# Shaping a nanobody against a pilus biosynthesis protein

The target is the toxin co-regulated pilus biosynthesis protein Q C-terminal domain-containing protein from Oxalobacteraceae.

Target sequence: MPPAPVKAAPPPLPTWEILPRDRSVRTALERWTASAGWQLSWELAVDYPVVARTSISGTFETAVEAVAQSLERAEVPVKAVMYRGNRVLRIVAKGSE

Starting nanobody, numbered sequentially along the chain: QVQLVESGGGLVQAGGSLRLSCAASGFNFRYFEMAWYRQAPGKEREWVAAISGDGSSTKYADSVKGRFTISRDNAKNTVYLQMNSLKPEDTAVYYCYVNALEEYWGQGTQVTVSA

This is the structural model for those sequences.
Amino acid sequence: MPPAPVKAAPPPLPTWEILPRDRSVRTALERWTASAGWQLSWELAVDYPVVARTSISGTFETAVEAVAQSLERAEVPVKAVMYRGNRVLRIVAKGSE
Amino acid sequence: QVQLVESGGGLVQAGGSLRLSCAASGFNFRYFEMAWYRQAPGKEREWVAAISGDGSSTKYADSVKGRFTISRDNAKNTVYLQMNSLKPEDTAVYYCYVNALEEYWGQGTQVTVSA
Repeated sequence: MPPAPVKAAPPPLPTWEILPRDRSVRTALERWTASAGWQLSWELAVDYPVVARTSISGTFETAVEAVAQSLERAEVPVKAVMYRGNRVLRIVAKGSE
Repeated sequence: QVQLVESGGGLVQAGGSLRLSCAASGFNFRYFEMAWYRQAPGKEREWVAAISGDGSSTKYADSVKGRFTISRDNAKNTVYLQMNSLKPEDTAVYYCYVNALEEYWGQGTQVTVSA
């Protein structure tokens, strides 16, 4: 009998993908929030096109923050506001201008 | 500003080894999947390997499985490609790649494998 395996490592972090078939960041986040048991409030008049796959490792919250940070230099910069108590994600203009 | 800077290419005899490095900056490196691509003369750029943001998942093209190992050091914002048992067919420019909502490519590093 081989020796018993070592104790299990912590599980890998989940991955969160944005795919060309989503066509936009809003659609990707709608899919993410549905999967994570959150509700999405997209409060921008604009959306962001997707032409290539992006893959992010992390919790739902860190993946959302990584997306928002990547869009901070967009024409309409993005802020993600997360309410953990009732699991609502708001996507708003940074600075609320 | 996102930057990817490859290093470690060179000339090596068949059966030899090289280790490529890609220093990354200007984005949340530890969250994003990183990849290596290569382009041989007269051929289209092809995917070689990918590694998840936390390093827990790796994938390889069939042509390099068992010979190449992708890894990352998130404390140093660096991704690596260890290339063993090199063949002349591995001769190419190797590119580091990330999609951090936009595609970014390194400048490439030449690997030449002589018979």

Every structure here is a computed model of target and binder, so each outcome is a prediction rather than a measurement.

## Step 1: F29I+G53A+S56D

With the starting nanobody as our template, the best design so far, what does F29I+G53A+S56D do? It scores far below the template and yields no reliable pose. In CDR2, binder Gly53 had a backbone hydrogen bond to target Ser57, and binder Ser56 rested against target Pro12; binder Phe29 in CDR1 had no lasting contact. Alanine may crowd the glycine's close approach.

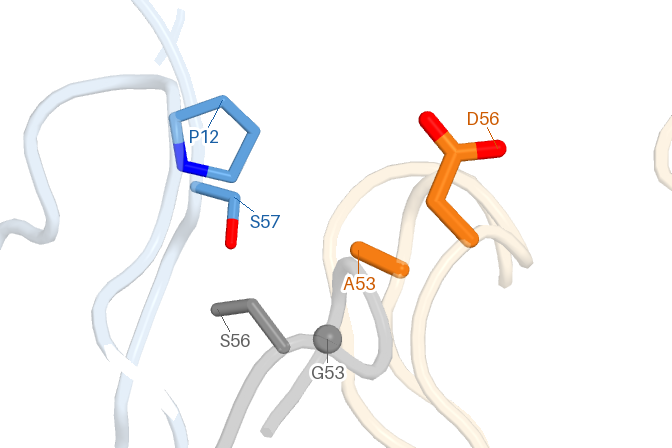
G53A and S56D near target Pro12 and Ser57, with old side chains gray, new ones orange and target residues blue. Each close-up shows one of several predicted models, with close polar atoms joined by dashes; the text counts only contacts that most of the models share.

## Step 2: S52G+D54G+E103R

How do two glycines in CDR2 and a charge reversal in CDR3 fare? Together they are predicted to destabilize the complex. Removing binder Asp54 costs hydrogen bonds and packing with target Leu13 and Ser57, and binder Ser56 leaves target Pro12. Contacts at the other swapped positions are unchanged, making D54G the likeliest cause.

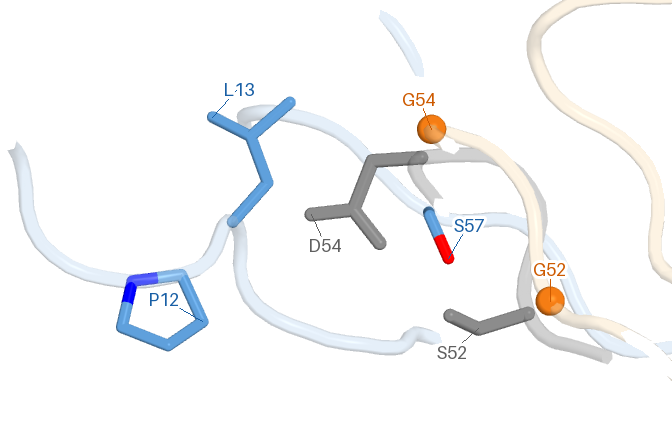
D54G and S52G beside target Pro12, Leu13 and Ser57.

## Step 3: Y31L+S52G+S56Y

What if S52G comes with Y31L and S56Y? This design scores below the template. Binder Leu31 keeps the backbone hydrogen bond to target Ser57 and the contact with target Thr62, but misses target Ala66. Binder Tyr56 loses target Pro12, and binder Asp54 stops packing against target Ser57. No single swap can be blamed.

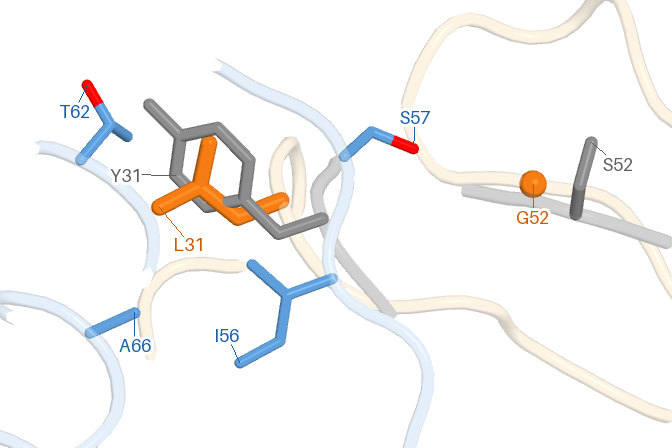
Y31L and S52G with target Ile56, Ser57, Thr62 and Ala66.

## Step 4: E103G

Does binder Glu103 in CDR3 need its side chain? E103G is predicted to destabilize the complex greatly, leaving the binder's placement uncertain. Glutamate lay against target Ala52, a contact arginine also made. Glycine has no side chain to offer and may loosen the loop.

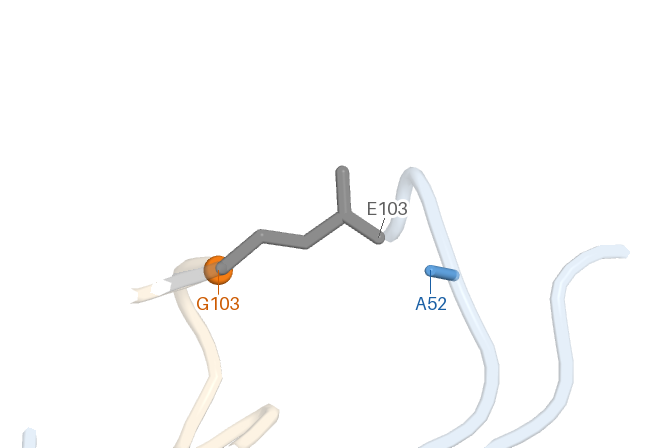
E103G next to target Ala52.

## Step 5: Y31A+S52N+E102R

What comes of one swap in each CDR? Y31A+S52N+E102R scores above the template and replaces it. Binder Ala31 keeps the backbone bond to target Ser57 but gives up tyrosine's contacts with target Thr62 and Ala66. Binder Asn52 only grazes target Ser57, as serine did, while binder Asp54 stops packing there. Binder position 102 still has no regular partner. These contacts don't explain the gain.

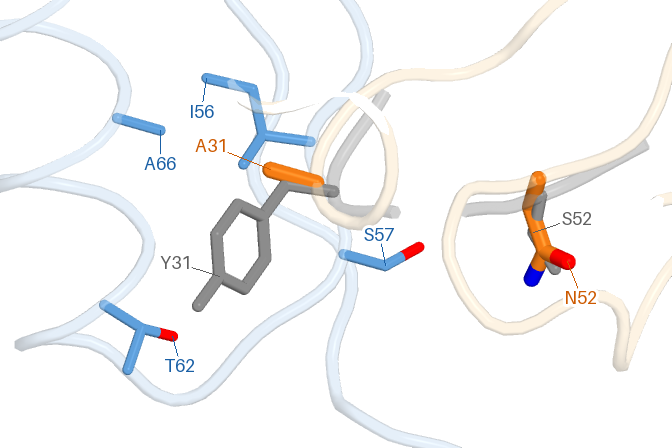
Y31A and S52N near target Ile56, Ser57, Thr62 and Ala66.

## Step 6: G53N+D54E+A100T

Is there room for three larger side chains? G53N+D54E+A100T scores far below the new template, with no dependable pose. The swaps replace binder Gly53 and Asp54, which hydrogen-bonded to target Ser57 and Leu13 respectively, and binder Ala100, which brushed target Ser70. Crowding in CDR2 is one possible cause.

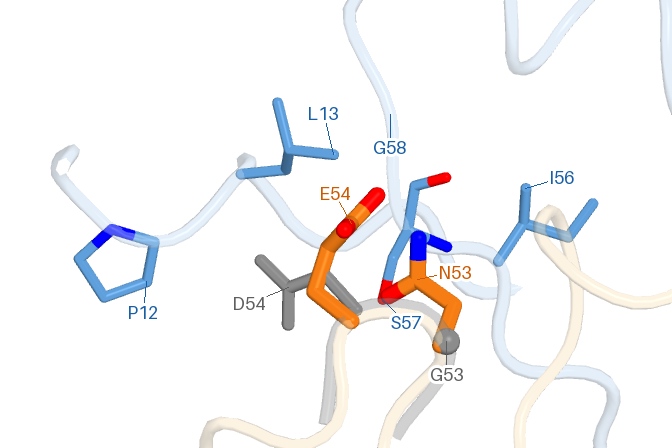
D54E and G53N laid onto the earlier pose, near target Pro12, Leu13 and Ser57.

## Step 7: F32M+D54E+Y97F

What happens when D54E accompanies F32M and Y97F? The set is predicted to destabilize the complex severely, and the pose moves. Binder Phe32 touched target Thr54, Ile56 and Ala66; methionine keeps only the isoleucine. Binder Glu54 lacks aspartate's bond to target Leu13, binder Phe97 loses a faint touch on target Ala52, and binder Asn99 releases target Thr54. New contacts elsewhere apparently cannot compensate.

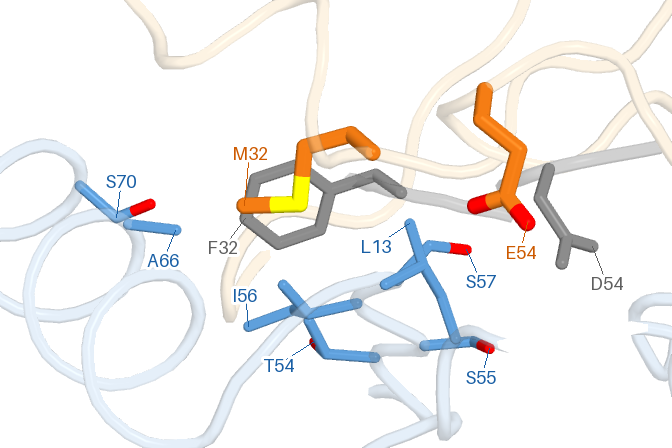
F32M and D54E with target Leu13, Thr54, Ile56, Ser57 and Ala66.

## Step 8: Y97L

Can leucine replace binder Tyr97 in CDR3? Y97L scores below the template. Tyrosine only skimmed target Ala52, yet without it binder Asn99 loses hydrogen bonds to target Ala52 and Thr54, while binder Leu101 gains backbone bonds to target Val51 and Ala52. The tyrosine may matter by positioning its loop.

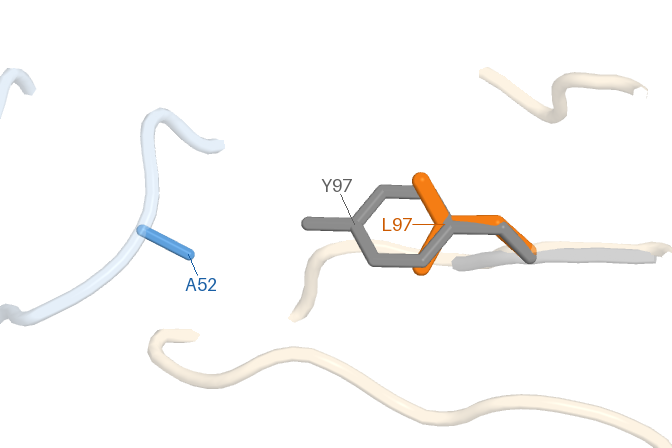
Y97L beside target Ala52.

## Step 9: F32Y+S56T+L101E

Where does F32Y+S56T+L101E land? It scores far below the template, and no trustworthy pose emerges. Binder Leu101 sat among target Thr54, Val67, Ser70 and Leu71, a partly nonpolar patch where burying a charge is probably costly. The other swaps also alter residues that touched the target, so they may contribute.

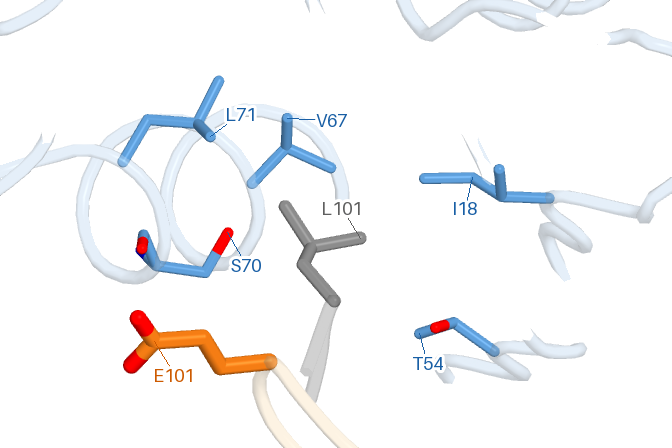
L101E among target Ile18, Thr54, Val67, Ser70 and Leu71.

## Step 10: E33D

Does shortening binder Glu33 in CDR1 matter if its charge stays? E33D is predicted to destabilize the complex sharply. Glutamate formed a salt bridge with target Arg53 and a backbone bond with target Ser55. Aspartate makes neither, the binder shifts, and CDR2 loses its bond to target Leu13 and its contact with target Pro12. Charge seems to need the right reach.

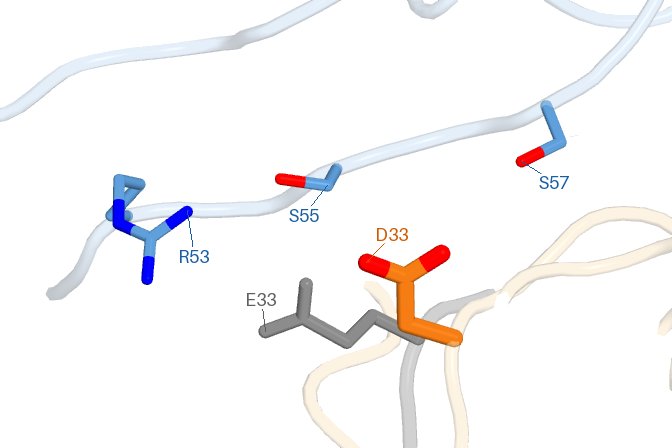
E33D facing target Arg53, Ser55 and Ser57.

## Step 11: S56D

What does S56D do alone? The design scores below the template. Binder Asp56 loses serine's contact with target Pro12, and binder Asp54 loses its bond to the backbone of target Leu13. The two nearby acids may repel and distort the turn.

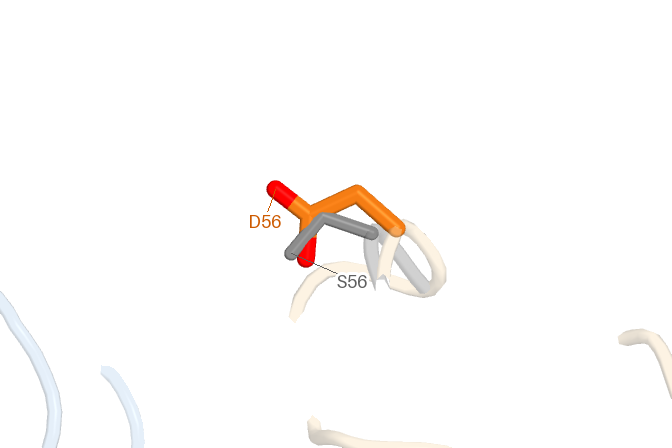
S56D, with the old binder laid onto the new pose and no target residue close enough to draw.

## Step 12: F32P+D54E+L101M

How does the template take F32P+D54E+L101M? The swaps are predicted to destabilize the complex heavily, leaving no convincing pose. All three original side chains touched the target, including its Ile56, Leu13 and Leu71 respectively. Proline could also bend the CDR1 backbone, but the effects cannot be separated.

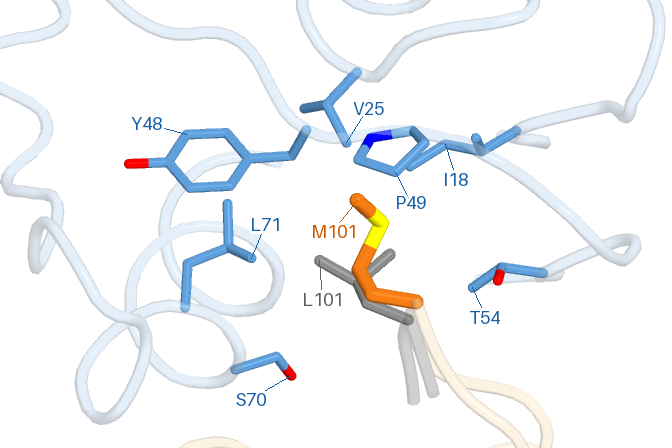
L101M laid onto the earlier pose, near target Ile18, Val25, Thr54, Ser70 and Leu71.

## Step 13: N99S

What about a smaller polar residue at binder Asn99 in CDR3? N99S is predicted to stabilize the complex and joins the template. Serine keeps hydrogen bonds to target Arg53 and Thr54, though not Ala52. The backbones of binder Ser99 and Leu101 now also bond to target Thr54, while the leucine loses target Val67. A shorter side chain may let the loop settle closer.

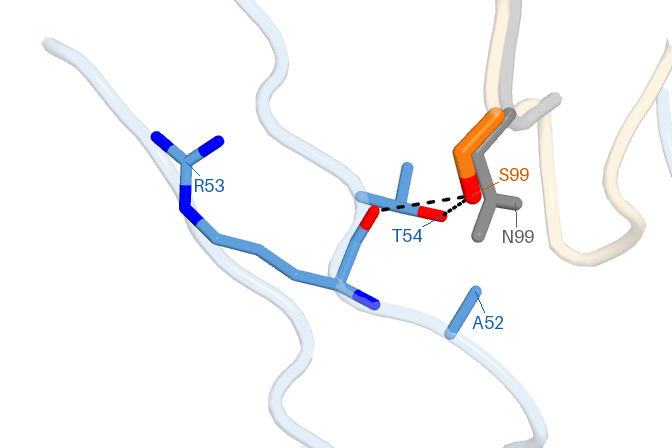
N99S alongside target Ala52, Arg53 and Thr54.

## Step 14: G26Y+F32Y+K59W

What do three aromatic swaps across CDR1 and CDR2 bring? The result scores far below the template. Binder Tyr32 keeps phenylalanine's packing and adds hydrogen bonds to target Ala66 and Ser70. K59W removes a positive charge near target Arg53, and binder Tyr26 hardly reaches target Arg73. Binder Asn28 loses its bond to target Gln69, but the contacts don't explain so large a drop.

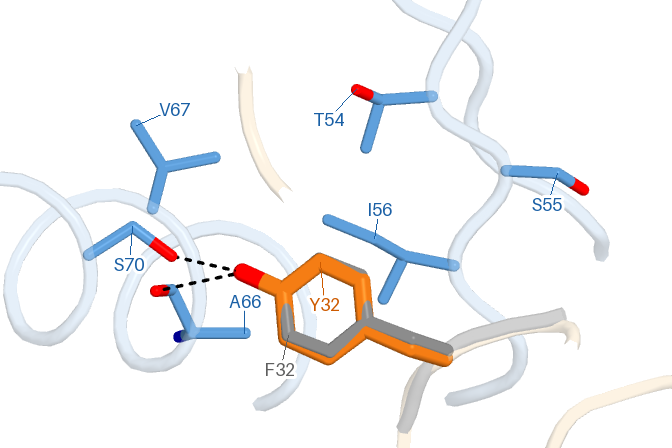
F32Y against target Thr54, Ile56, Ala66 and Ser70.

## Step 15: F32M

Can methionine alone stand in for binder Phe32? F32M is predicted to destabilize the complex. Again it holds target Ile56 but loses target Thr54 and Ala66. Binder Asn28 and Ser99 each lose a hydrogen bond, although binder Leu101 gains contacts. A flat ring probably spans this patch better than a flexible chain.

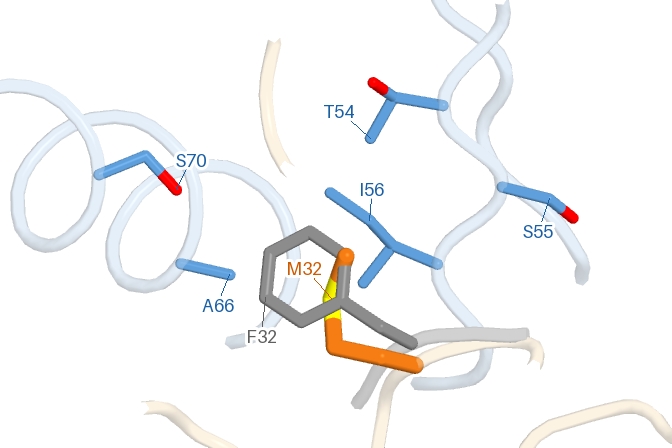
F32M near target Thr54, Ile56 and Ala66.

## Step 16: L101F

How does a ring do in place of binder Leu101? L101F scores below the template. Phenylalanine retains leucine's contacts, reaches target Ile18, Val25, Val50 and Val67, and adds backbone bonds to target Val51 and Ala52. However, binder Phe32 leaves target Ala66 and binder Ser99 loses its backbone bond to target Thr54. The bulk may displace other parts of the interface.

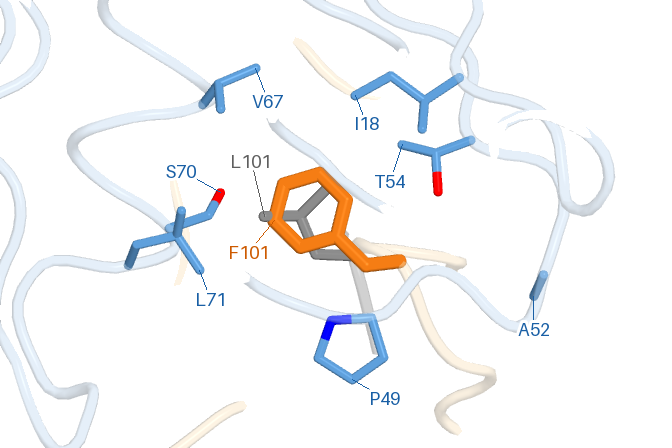
L101F among target Ile18, Ala52, Thr54, Val67, Ser70 and Leu71.

## Step 17: D54I

Would a nonpolar side chain suit binder position 54? D54I is predicted to destabilize the complex. Aspartate hydrogen-bonded to the backbone of target Leu13, which isoleucine's side chain cannot do. It merely brushes that residue, and binder Ser56 loses target Pro12, suggesting that the bond holds the turn in place.

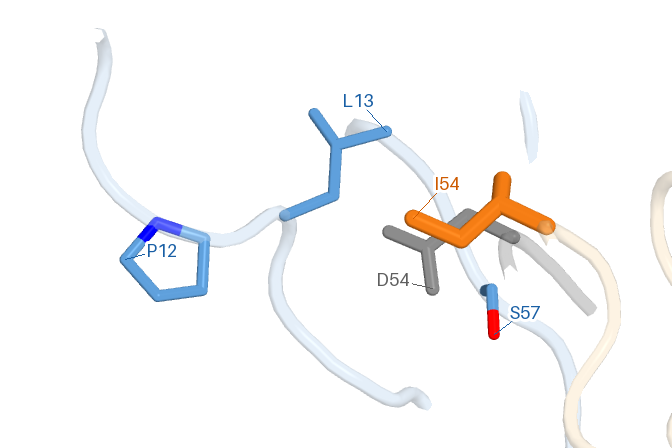
D54I beside target Pro12, Leu13 and Ser57.

## Step 18: L101Y

What does tyrosine do at binder position 101? L101Y scores below the template. It keeps target Leu71 and reaches target Val25 and Tyr48, but gives up target Thr54 and Ser70. Binder Asn28 also loses its bond to target Gln69. As with phenylalanine, the ring may be too large to fit without rearrangement.

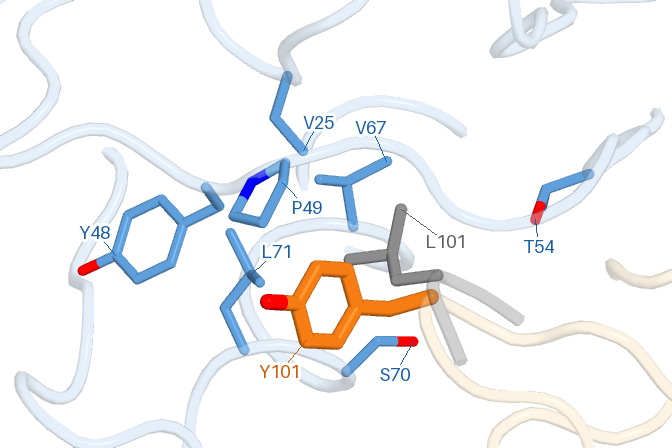
L101Y with target Val25, Tyr48, Thr54, Ser70 and Leu71.

## The resulting design

The best design carries Y31A+S52N+N99S+E102R. It scores far above the starting nanobody, and its interface is predicted with confidence.

Final sequence: QVQLVESGGGLVQAGGSLRLSCAASGFNFRAFEMAWYRQAPGKEREWVAAINGDGSSTKYADSVKGRFTISRDNAKNTVYLQMNSLKPEDTAVYYCYVSALREYWGQGTQVTVSA

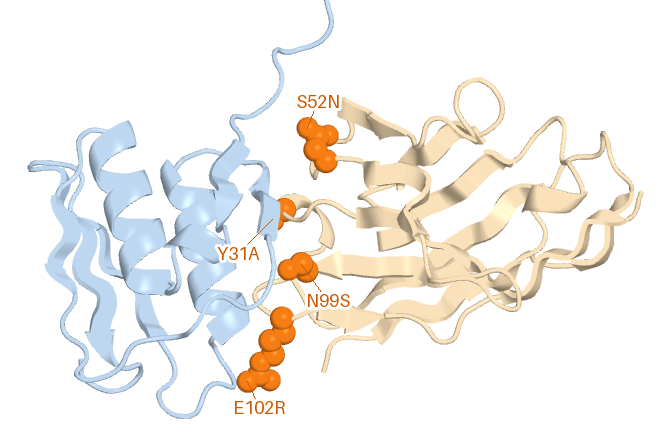
The whole final complex, with the target pale blue, the binder pale orange and side chains that differ from the start as orange spheres.

## What this target wants from a binder

In CDR1, the predictions favor backbone pairing of binder positions 31 and 33 with target Ser57 and Ser55, for which alanine suffices at 31. They favor phenylalanine at binder position 32, covering target Thr54, Ile56 and Ala66, and glutamate at binder position 33, long enough to reach target Arg53.

In CDR2, they favor keeping binder Gly53, Asp54 and Ser56 against target Ser57, Leu13 and Pro12. In CDR3, they prefer the small, polar binder Ser99 bonding to target Arg53 and Thr54, the medium-sized, nonpolar binder Leu101 against target Leu71, and binder Tyr97 and Glu103 left in place.

The models argue against shortening binder Glu33, replacing binder Asp54, or giving the binder an acid at 56, a ring at 101 or glycine at 103. Extra contacts alone do not promise better predicted binding, especially when existing hydrogen bonds are lost along the way.